Design review of a minibinder against a Myxococcia cupredoxin domain-containing protein

Target sequence: MKSLRSIIVALALASATLPAAGCSKDSAAPVAAAQGSVNMIVDETGFVPATIKAKVGEPLTLNITRKTDKTCATEIVIKSAGINQPLPMNQPVKVTVTPKDRGEMRFACAMDMIAGKIVVE

Starting 71-residue binder: DLEYYFELLKRRLSTAHTREERREAYREVLEEAKANGDRETARELIEKLRKKAPNVADEFEEVFREIFGPQ

Co-folded model of the target and the binder:
């Protein structure tokens, strides 16, 4: 297993140097689901992480805990999936969505002011 | 007036996904309020936001102070 020298050049393929070419994309690095789930919190800055990477056709579970009363995000709304889920303080809540199309899915508070997105590939 | 700026803020935020993008939205709304002489309406918007979105209100007020000065 001594093929590290040539394979290391191929490893640069996974570098993030080029994905930032989209000027209209969110500059925050997307968080990829680990085994179909992402742990999230709601704090005073909003949803953390605010950008999530997902794959079309694969179930994605958001495990969300609200940590503050100082937010409009006492619920999470995902209009494209018909989801409106209350987020009780300090109680983990699971929300599962299976994206049908590539693109972006917005998730937000009920006022549509504090938001994030799921980038579906 | 108040409802105009509230709807303008909501429209600007509809494409915002980060705190920095939200701050840009606040700046656009508040620069328009400044150009229109609507400082007091912008202050009323802060108080409207406090009721349901206190984190947004705090962020918006920070930008208000940057544009109009401390008051």
């Amino acid at each position: 297993m001594k093929s590290l020298r040539s394979i290391i050049v191929a490893l640069a393929l996974a570098s993030a140097t080029l994905p930032a070419a989209g000027c209209s994309k969110d500059s925050a690095a997307p968080v990829a689901a680990a085994q179909g789930s992402v742990n999230m919190i709601v704090d005073e800055t909003g949803f953390v992480p605010a950008t999530i990477k997902a794959k079309v056709g694969e179930p994605l579970t958001l495990n969300i805990t609200r940590k503050t009363d100082k937010t409009c995000a006492t619920e999470i709304v995902i209009k494209s999936a018909g989801i409106n889920q209350p987020l009780p303080m300090n109680q983990p809540v699971k929300v599962t969505v299976t994206p049908k199309d590539r693109g972006e899915m917005r998730f937000a508070c009920a006022m549509d002011m504090i938001a994030g997105k799921i980038v579906v590939e | 007036d108040l409802e105009y700026y509230f709807e303008l803020l909501k429209r600007r935020l509809s494409t915002a996904h980060t705190r920095e993008e939200r701050r840009e939205a606040y700046r656009e709304v508040l620069e328009e309020a400044k150009a229109n002489g609507d400082r007091e309406t912008a202050r009323e918007l802060i108080e409207k936001l406090r009721k349901k979105a206190p984190n947004v209100a705090d962020e918006f007020e920070e930008v208000f102070r940057e544009i109009f000065g401390p008051q």

The site on this Myxococcia protein combined strand residues, including Arg106, Gly116 and Lys117, with loops at Glu44–Gly46, Lys70–Cys72 and Met111–Ile114. Binder Phe6, Lys10, Leu13, Leu49 and Val56 surrounded target Met113, while binder Arg22 and Asn55 reached the neighboring loops. All structures and outcomes here were computed, and none came from an assay. Each design was compared with the baseline, the best design up to that point.

Design 1. p.Ala16Leu + p.Glu59Gln was strongly disfavored by the calculation. Binder loop residue Ala16 had made a backbone hydrogen bond to target Arg106, while Glu59 in helix 4 only grazed target Glu44. No reliable complex emerged. Replacing alanine may have disturbed the loop, but neither mutation was tested alone.

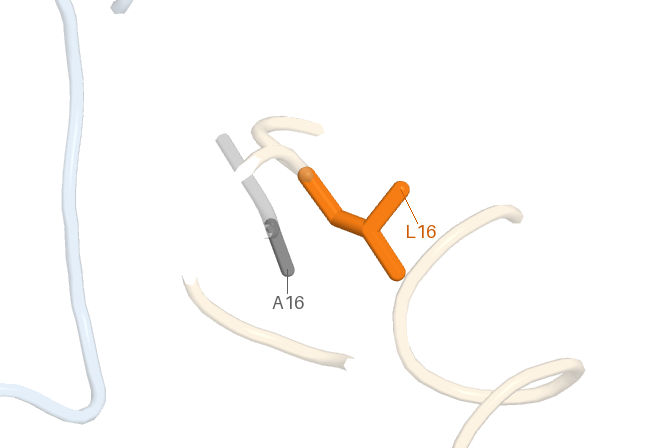
Close-up of p.Ala16Leu, with old side chain gray and new orange; target residues, blue in these close-ups, are too distant to appear here. The close-ups each come from a single predicted structure, whose polar contacts are dashed; a bond that most other predictions lack is treated as absent in the text.

Design 2. p.Ser14Ala + p.Thr18Asn ranked higher and became the baseline. Binder position 14 in helix 1 kept its backbone hydrogen bond to target Arg106, which needed no serine hydroxyl. Loop position 18 exchanged a marginal contact with target Asp26 for equally faint ones with Ala50 and Ala115. These contacts did not explain the gain.

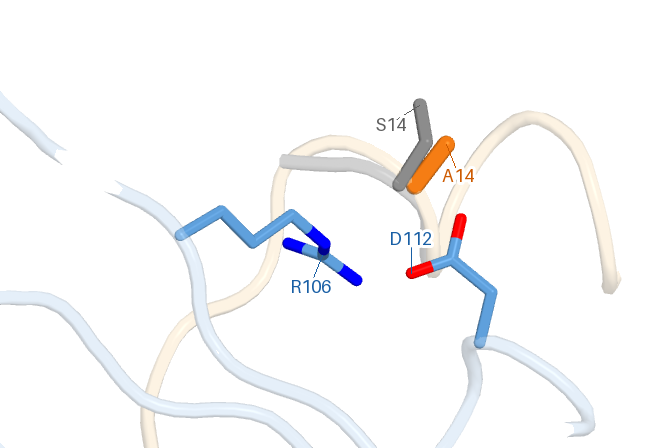
p.Ser14Ala beside target Arg106 and Asp112.

Design 3. With p.Leu13Phe + p.Ala53Phe, predicted affinity was much lower. Binder Leu13 had rested against target Met113 and hydrogen-bonded through its backbone to Arg106; binder loop residue Ala53 had touched target Cys72. Either new ring could have crowded the interface, and the variant could not be placed reliably.

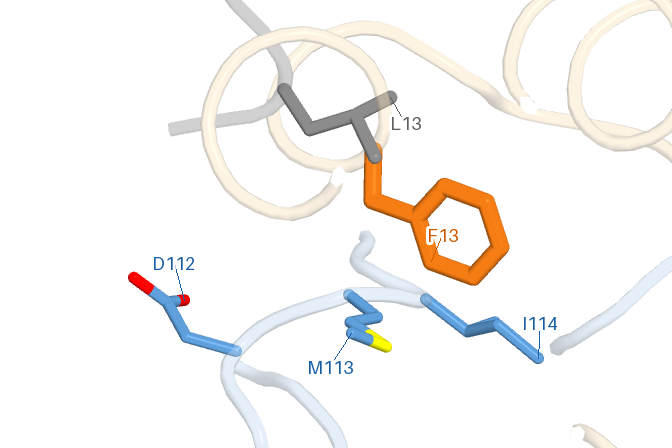
p.Leu13Phe with target Asp112, Met113 and Ile114.

Design 4. p.Leu13His + p.Ala16Asp came out far behind in the prediction. Both binder positions had offered backbone hydrogen bonds to target Arg106, and no dependable binding mode remained. Histidine, like phenylalanine, may have fitted against target Met113 less well than leucine. An acid near Arg106 did not rescue the pair.

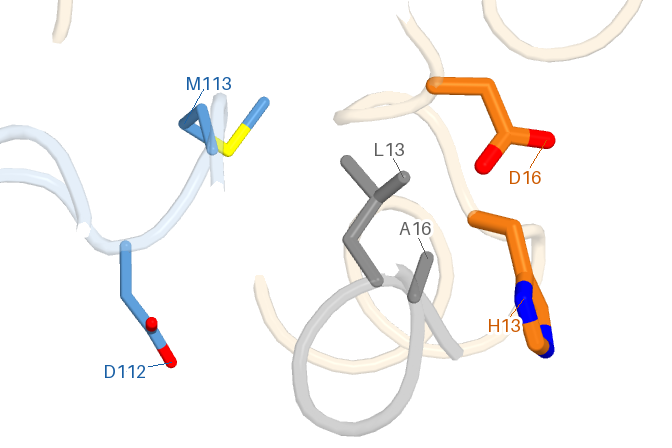
p.Leu13His + p.Ala16Asp with target Asp112 and Met113.

Design 5. p.Lys10Gln + p.Leu49Ala ranked much lower. Binder Lys10 in helix 1 and Leu49 in helix 3 had both lain against target Met113. Shortening them probably removed nonpolar cover from the methionine, since even lysine offers a long hydrocarbon stem. The resulting complex was too uncertain to interpret.

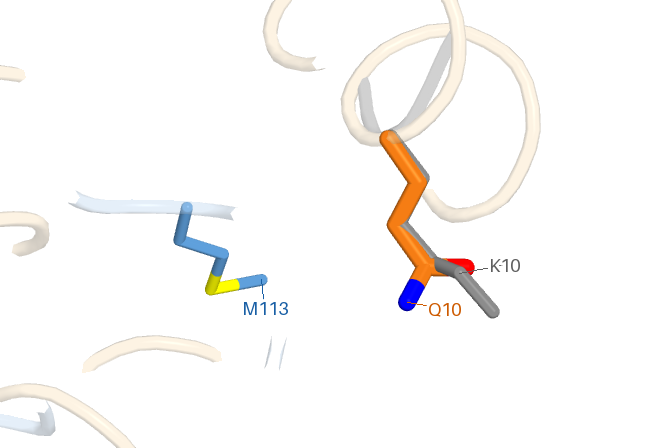
p.Lys10Gln beside target Met113.

Design 6. The calculation heavily disfavored p.Pro54His + p.Glu59Gln and found no trustworthy placement. Binder Pro54 had touched target Lys70, whereas Glu59 only brushed target Glu44. Proline may have braced the start of helix 4, although p.Glu59Gln, shared with design 1, could also have been responsible.

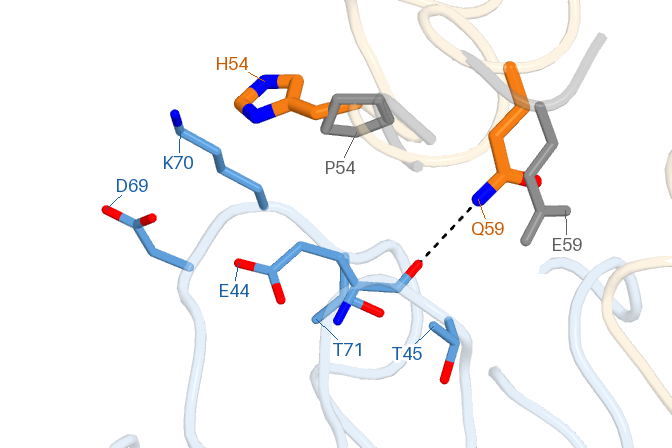
p.Pro54His + p.Glu59Gln with target residues including Glu44, Lys70 and Thr71.

Design 7. For p.His17Phe + p.Asn55Gly, predicted affinity was far lower. Binder Phe17 stayed against target Gly116 and Lys117 but lacked histidine's hydrogen bond to Arg106. Binder Asn55 had hydrogen-bonded to target Thr71 and the Glu44 backbone and touched Lys70 and Ile114; glycine merely skimmed Lys70 and Thr71. Binder Pro54 also left target Lys70. Losing polar anchors at two separate patches plausibly explained the drop.

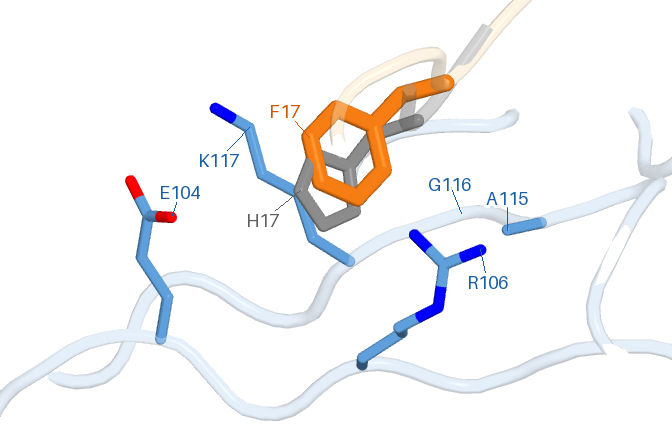
p.His17Phe with target residues including Arg106, Gly116 and Lys117.

Design 8. p.Arg19Leu + p.Pro54Val fell well behind in the prediction, without a credible complex. Binder Arg19 in helix 2 had only just reached target Thr45, while Pro54 had met target Lys70. This second proline replacement again suggested a need for its rigid ring, without isolating the effect.

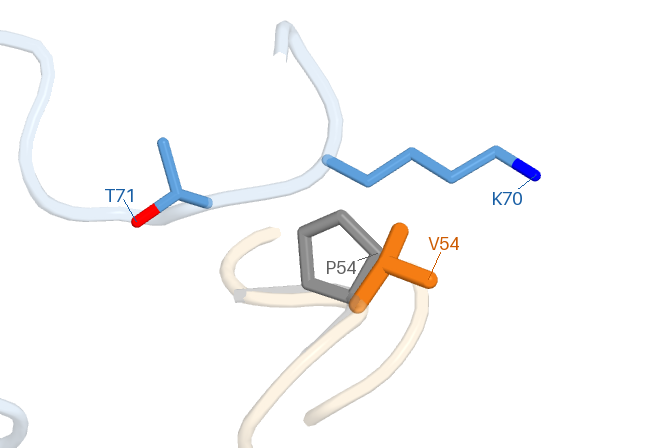
p.Pro54Val beside target Lys70 and Thr71.

Design 9. p.Ala14Ser + p.Asn55Asp was favored by the calculation and became the baseline, retaining Asn18. Restored binder Ser14 kept the backbone bond to target Arg106. Binder Asp55 preserved the hydrogen bond to target Thr71 and contacts with Lys70 and Ile114, but traded the Glu44 backbone bond for one to the Cys72 backbone. A carboxylate suits a backbone NH and a nearby lysine, which may have helped, though the two mutations were not separated.

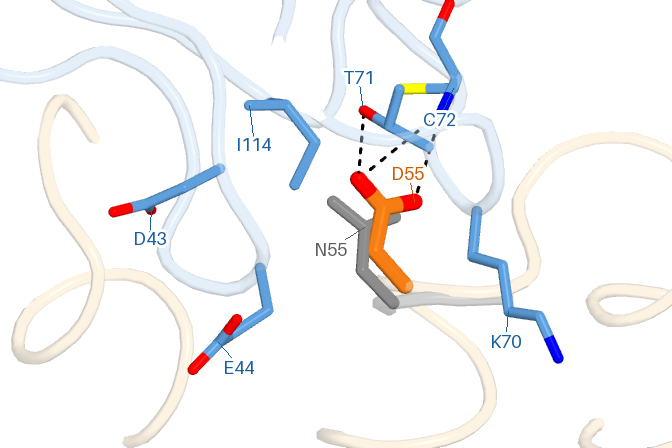
p.Asn55Asp with target residues including Lys70, Thr71, Cys72 and Ile114.

Design 10. p.Pro54Glu + p.Asp55Val ranked far lower. Binder Glu54 touched target Lys70 but lost proline's contact with Thr71. Binder Val55 lay against target Glu44, Lys70 and Thr71 and formed a backbone-to-backbone bond with Lys70. However, it gave up the Ile114 contact and the hydrogen bonds to Thr71 and Cys72, suggesting that nonpolar bulk was a poor substitute.

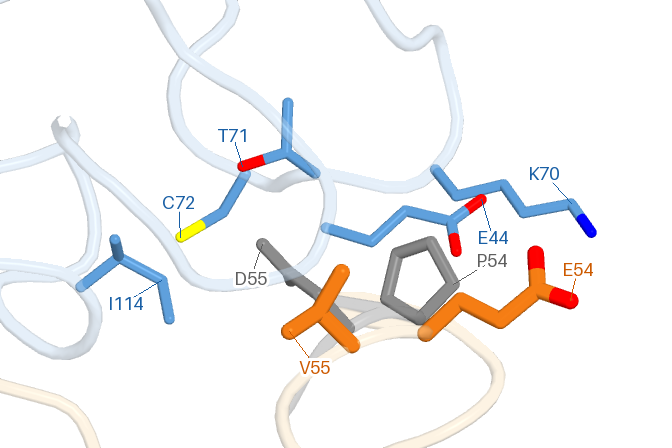
p.Pro54Glu + p.Asp55Val with target Glu44, Lys70, Thr71, Cys72 and Ile114.

Design 11. With p.Phe6Trp + p.Lys52Glu, predicted affinity was lower. Binder Trp6 in helix 1 kept phenylalanine's contact with target Met113 and added Met111, which binder Glu52 in helix 3 touched as lysine had. Binder Pro54, however, lost target Lys70. The larger ring or the reversed charge may have shifted the fit.

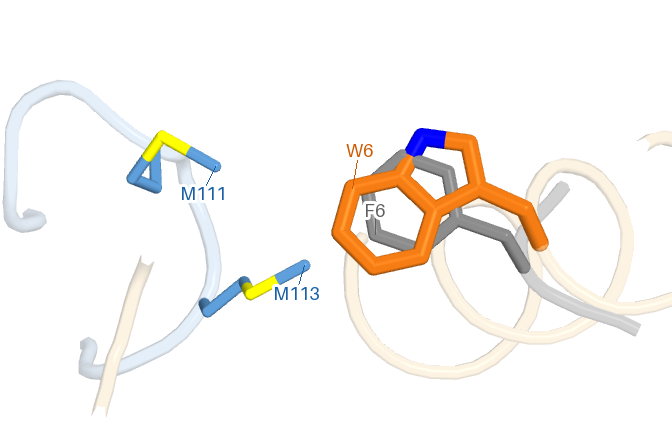
p.Phe6Trp with target Met111 and Met113.

Design 12. p.Thr15Trp + p.Arg22Tyr was sharply disfavored by the calculation, and its placement was unreliable. Binder Thr15 had been at the fringe of target Arg106. Binder Arg22 in helix 2 had leaned on target Ile114 and hydrogen-bonded to the Thr45 backbone, a combination that probably needed arginine's long stem and donor-rich tip.

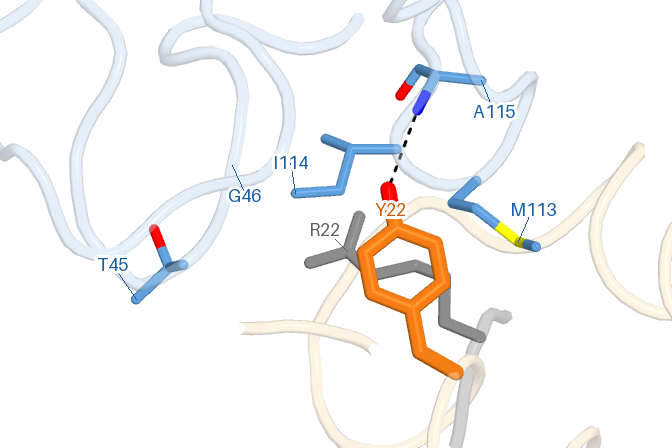
p.Arg22Tyr with target residues including Thr45, Gly46 and Ile114.

Design 13. p.Ala16Ile + p.Arg22Glu came out far behind in the prediction, with no convincing complex. Glutamate could not donate binder Arg22's hydrogen bond to the target Thr45 backbone. Isoleucine, like leucine and aspartate, enlarged binder Ala16, perhaps distorting the loop that met target Arg106.

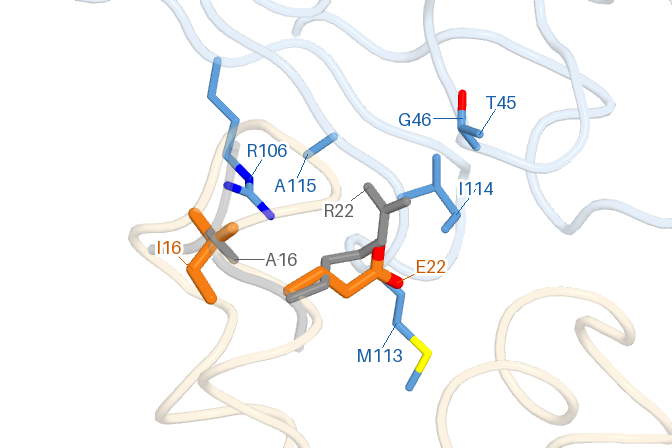
p.Ala16Ile + p.Arg22Glu laid onto the earlier design's pose, with target residues including Thr45, Arg106 and Ile114.

Design 14. Predicted affinity was much lower for p.Leu13Phe + p.Arg22Gln, and the binding mode was unresolved. Glutamine can donate hydrogen bonds, but may have been too short to span target Ile114 and Thr45 as binder Arg22 had. Replacing binder Leu13 beside target Met113 offered a competing explanation.

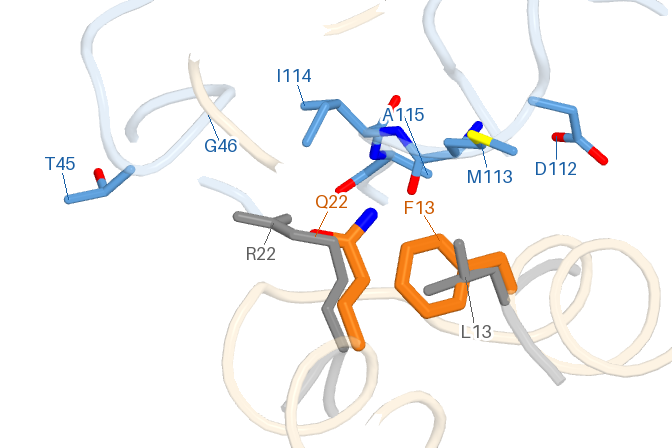
p.Leu13Phe + p.Arg22Gln laid onto the earlier design's pose, with target residues including Thr45, Met113 and Ile114.

Design 15. p.Asp55Lys + p.Glu59Lys ranked far below the baseline. Binder Asp55 had hydrogen-bonded to target Thr71 and Cys72, and Glu59 had grazed target Glu44. Lysine at 55 removed the short hydrogen-bond acceptor and may have repelled target Lys70. No dependable complex was obtained.

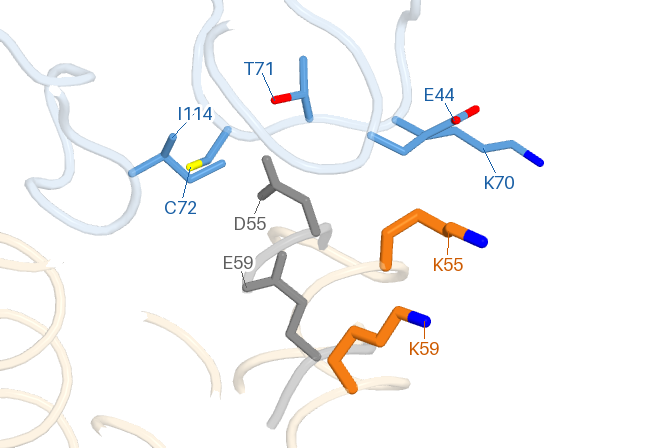
p.Asp55Lys + p.Glu59Lys with target Glu44, Lys70, Thr71, Cys72 and Ile114.

Design 16. The calculation strongly disfavored p.Asn18Val + p.Lys52Ile and could not settle on a complex. Binder Asn18 had lightly touched target Ala50 and Ala115, and Lys52 had lain along target Met111. Both replacements were nonpolar and branched, but the old contacts did not explain so large a loss.

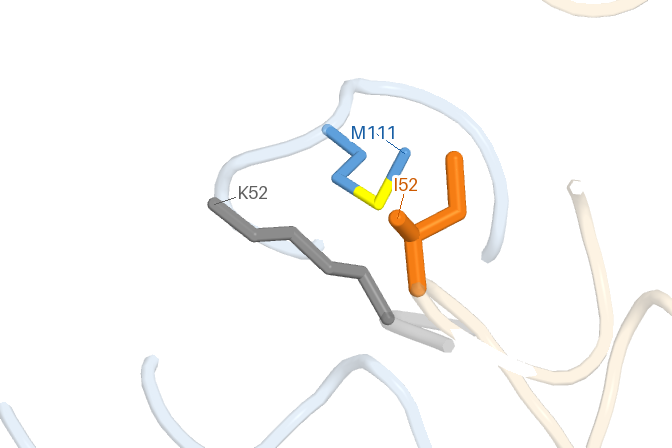
p.Lys52Ile laid onto the earlier design's pose, beside target Met111.

Design 17. p.His17Tyr + p.Arg22Asn ranked much lower. Binder Tyr17 touched target Arg106, Gly116 and Lys117 but, like phenylalanine, lacked histidine's hydrogen bond. Binder Asn22 bonded to the target Met113 backbone, abandoning arginine's links to Thr45 and Ile114. The new contacts apparently did not compensate.

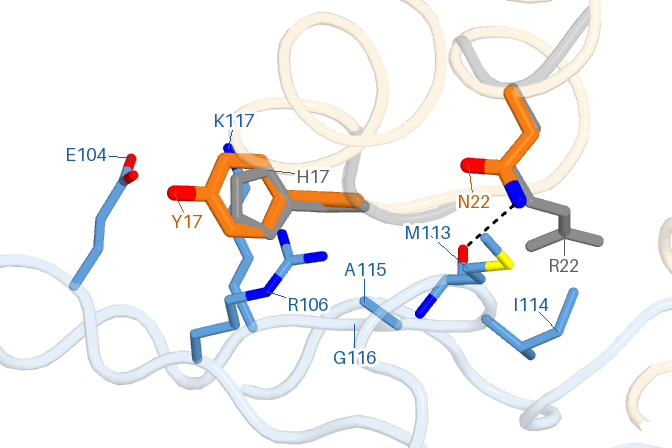
p.His17Tyr + p.Arg22Asn with target residues including Arg106, Met113, Gly116 and Lys117.

Design 9 was the best overall. It differed from the start by p.Thr18Asn + p.Asn55Asp, ranked far higher than it, and had a confidently predicted interface.

Final sequence: DLEYYFELLKRRLSTAHNREERREAYREVLEEAKANGDRETARELIEKLRKKAPDVADEFEEVFREIFGPQ

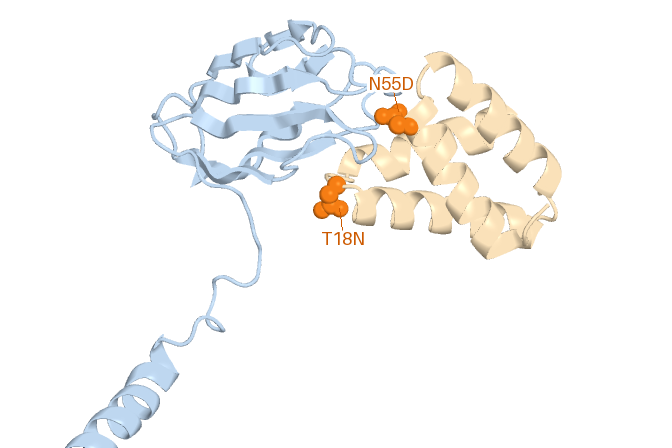
The whole final complex, target pale blue and binder pale orange, with side chains that differ from the start as orange spheres.

Because mutations came in pairs, preferences at single positions remained inferences. The predictions favored nonpolar cover for target Met113 from binder Phe6, Lys10, Leu13, Leu49 and Val56, with Lys52 along target Met111. At target Arg106, they favored backbone hydrogen bonds from binder positions 13, 14 and 16, a small Ala16, and a ring able to hydrogen-bond, His17. They also favored a long donor, binder Arg22, across target Ile114 to Thr45, and a rigid binder Pro54 followed by a short acceptor, best Asp55, at target Lys70–Cys72. Changes to avoid, by the same predictions, were rings at binder position 13, larger residues at 16, phenylalanine or tyrosine at 17, shortening 10 and 49 together, replacing Arg22 or Pro54, and glycine, valine or lysine at 55.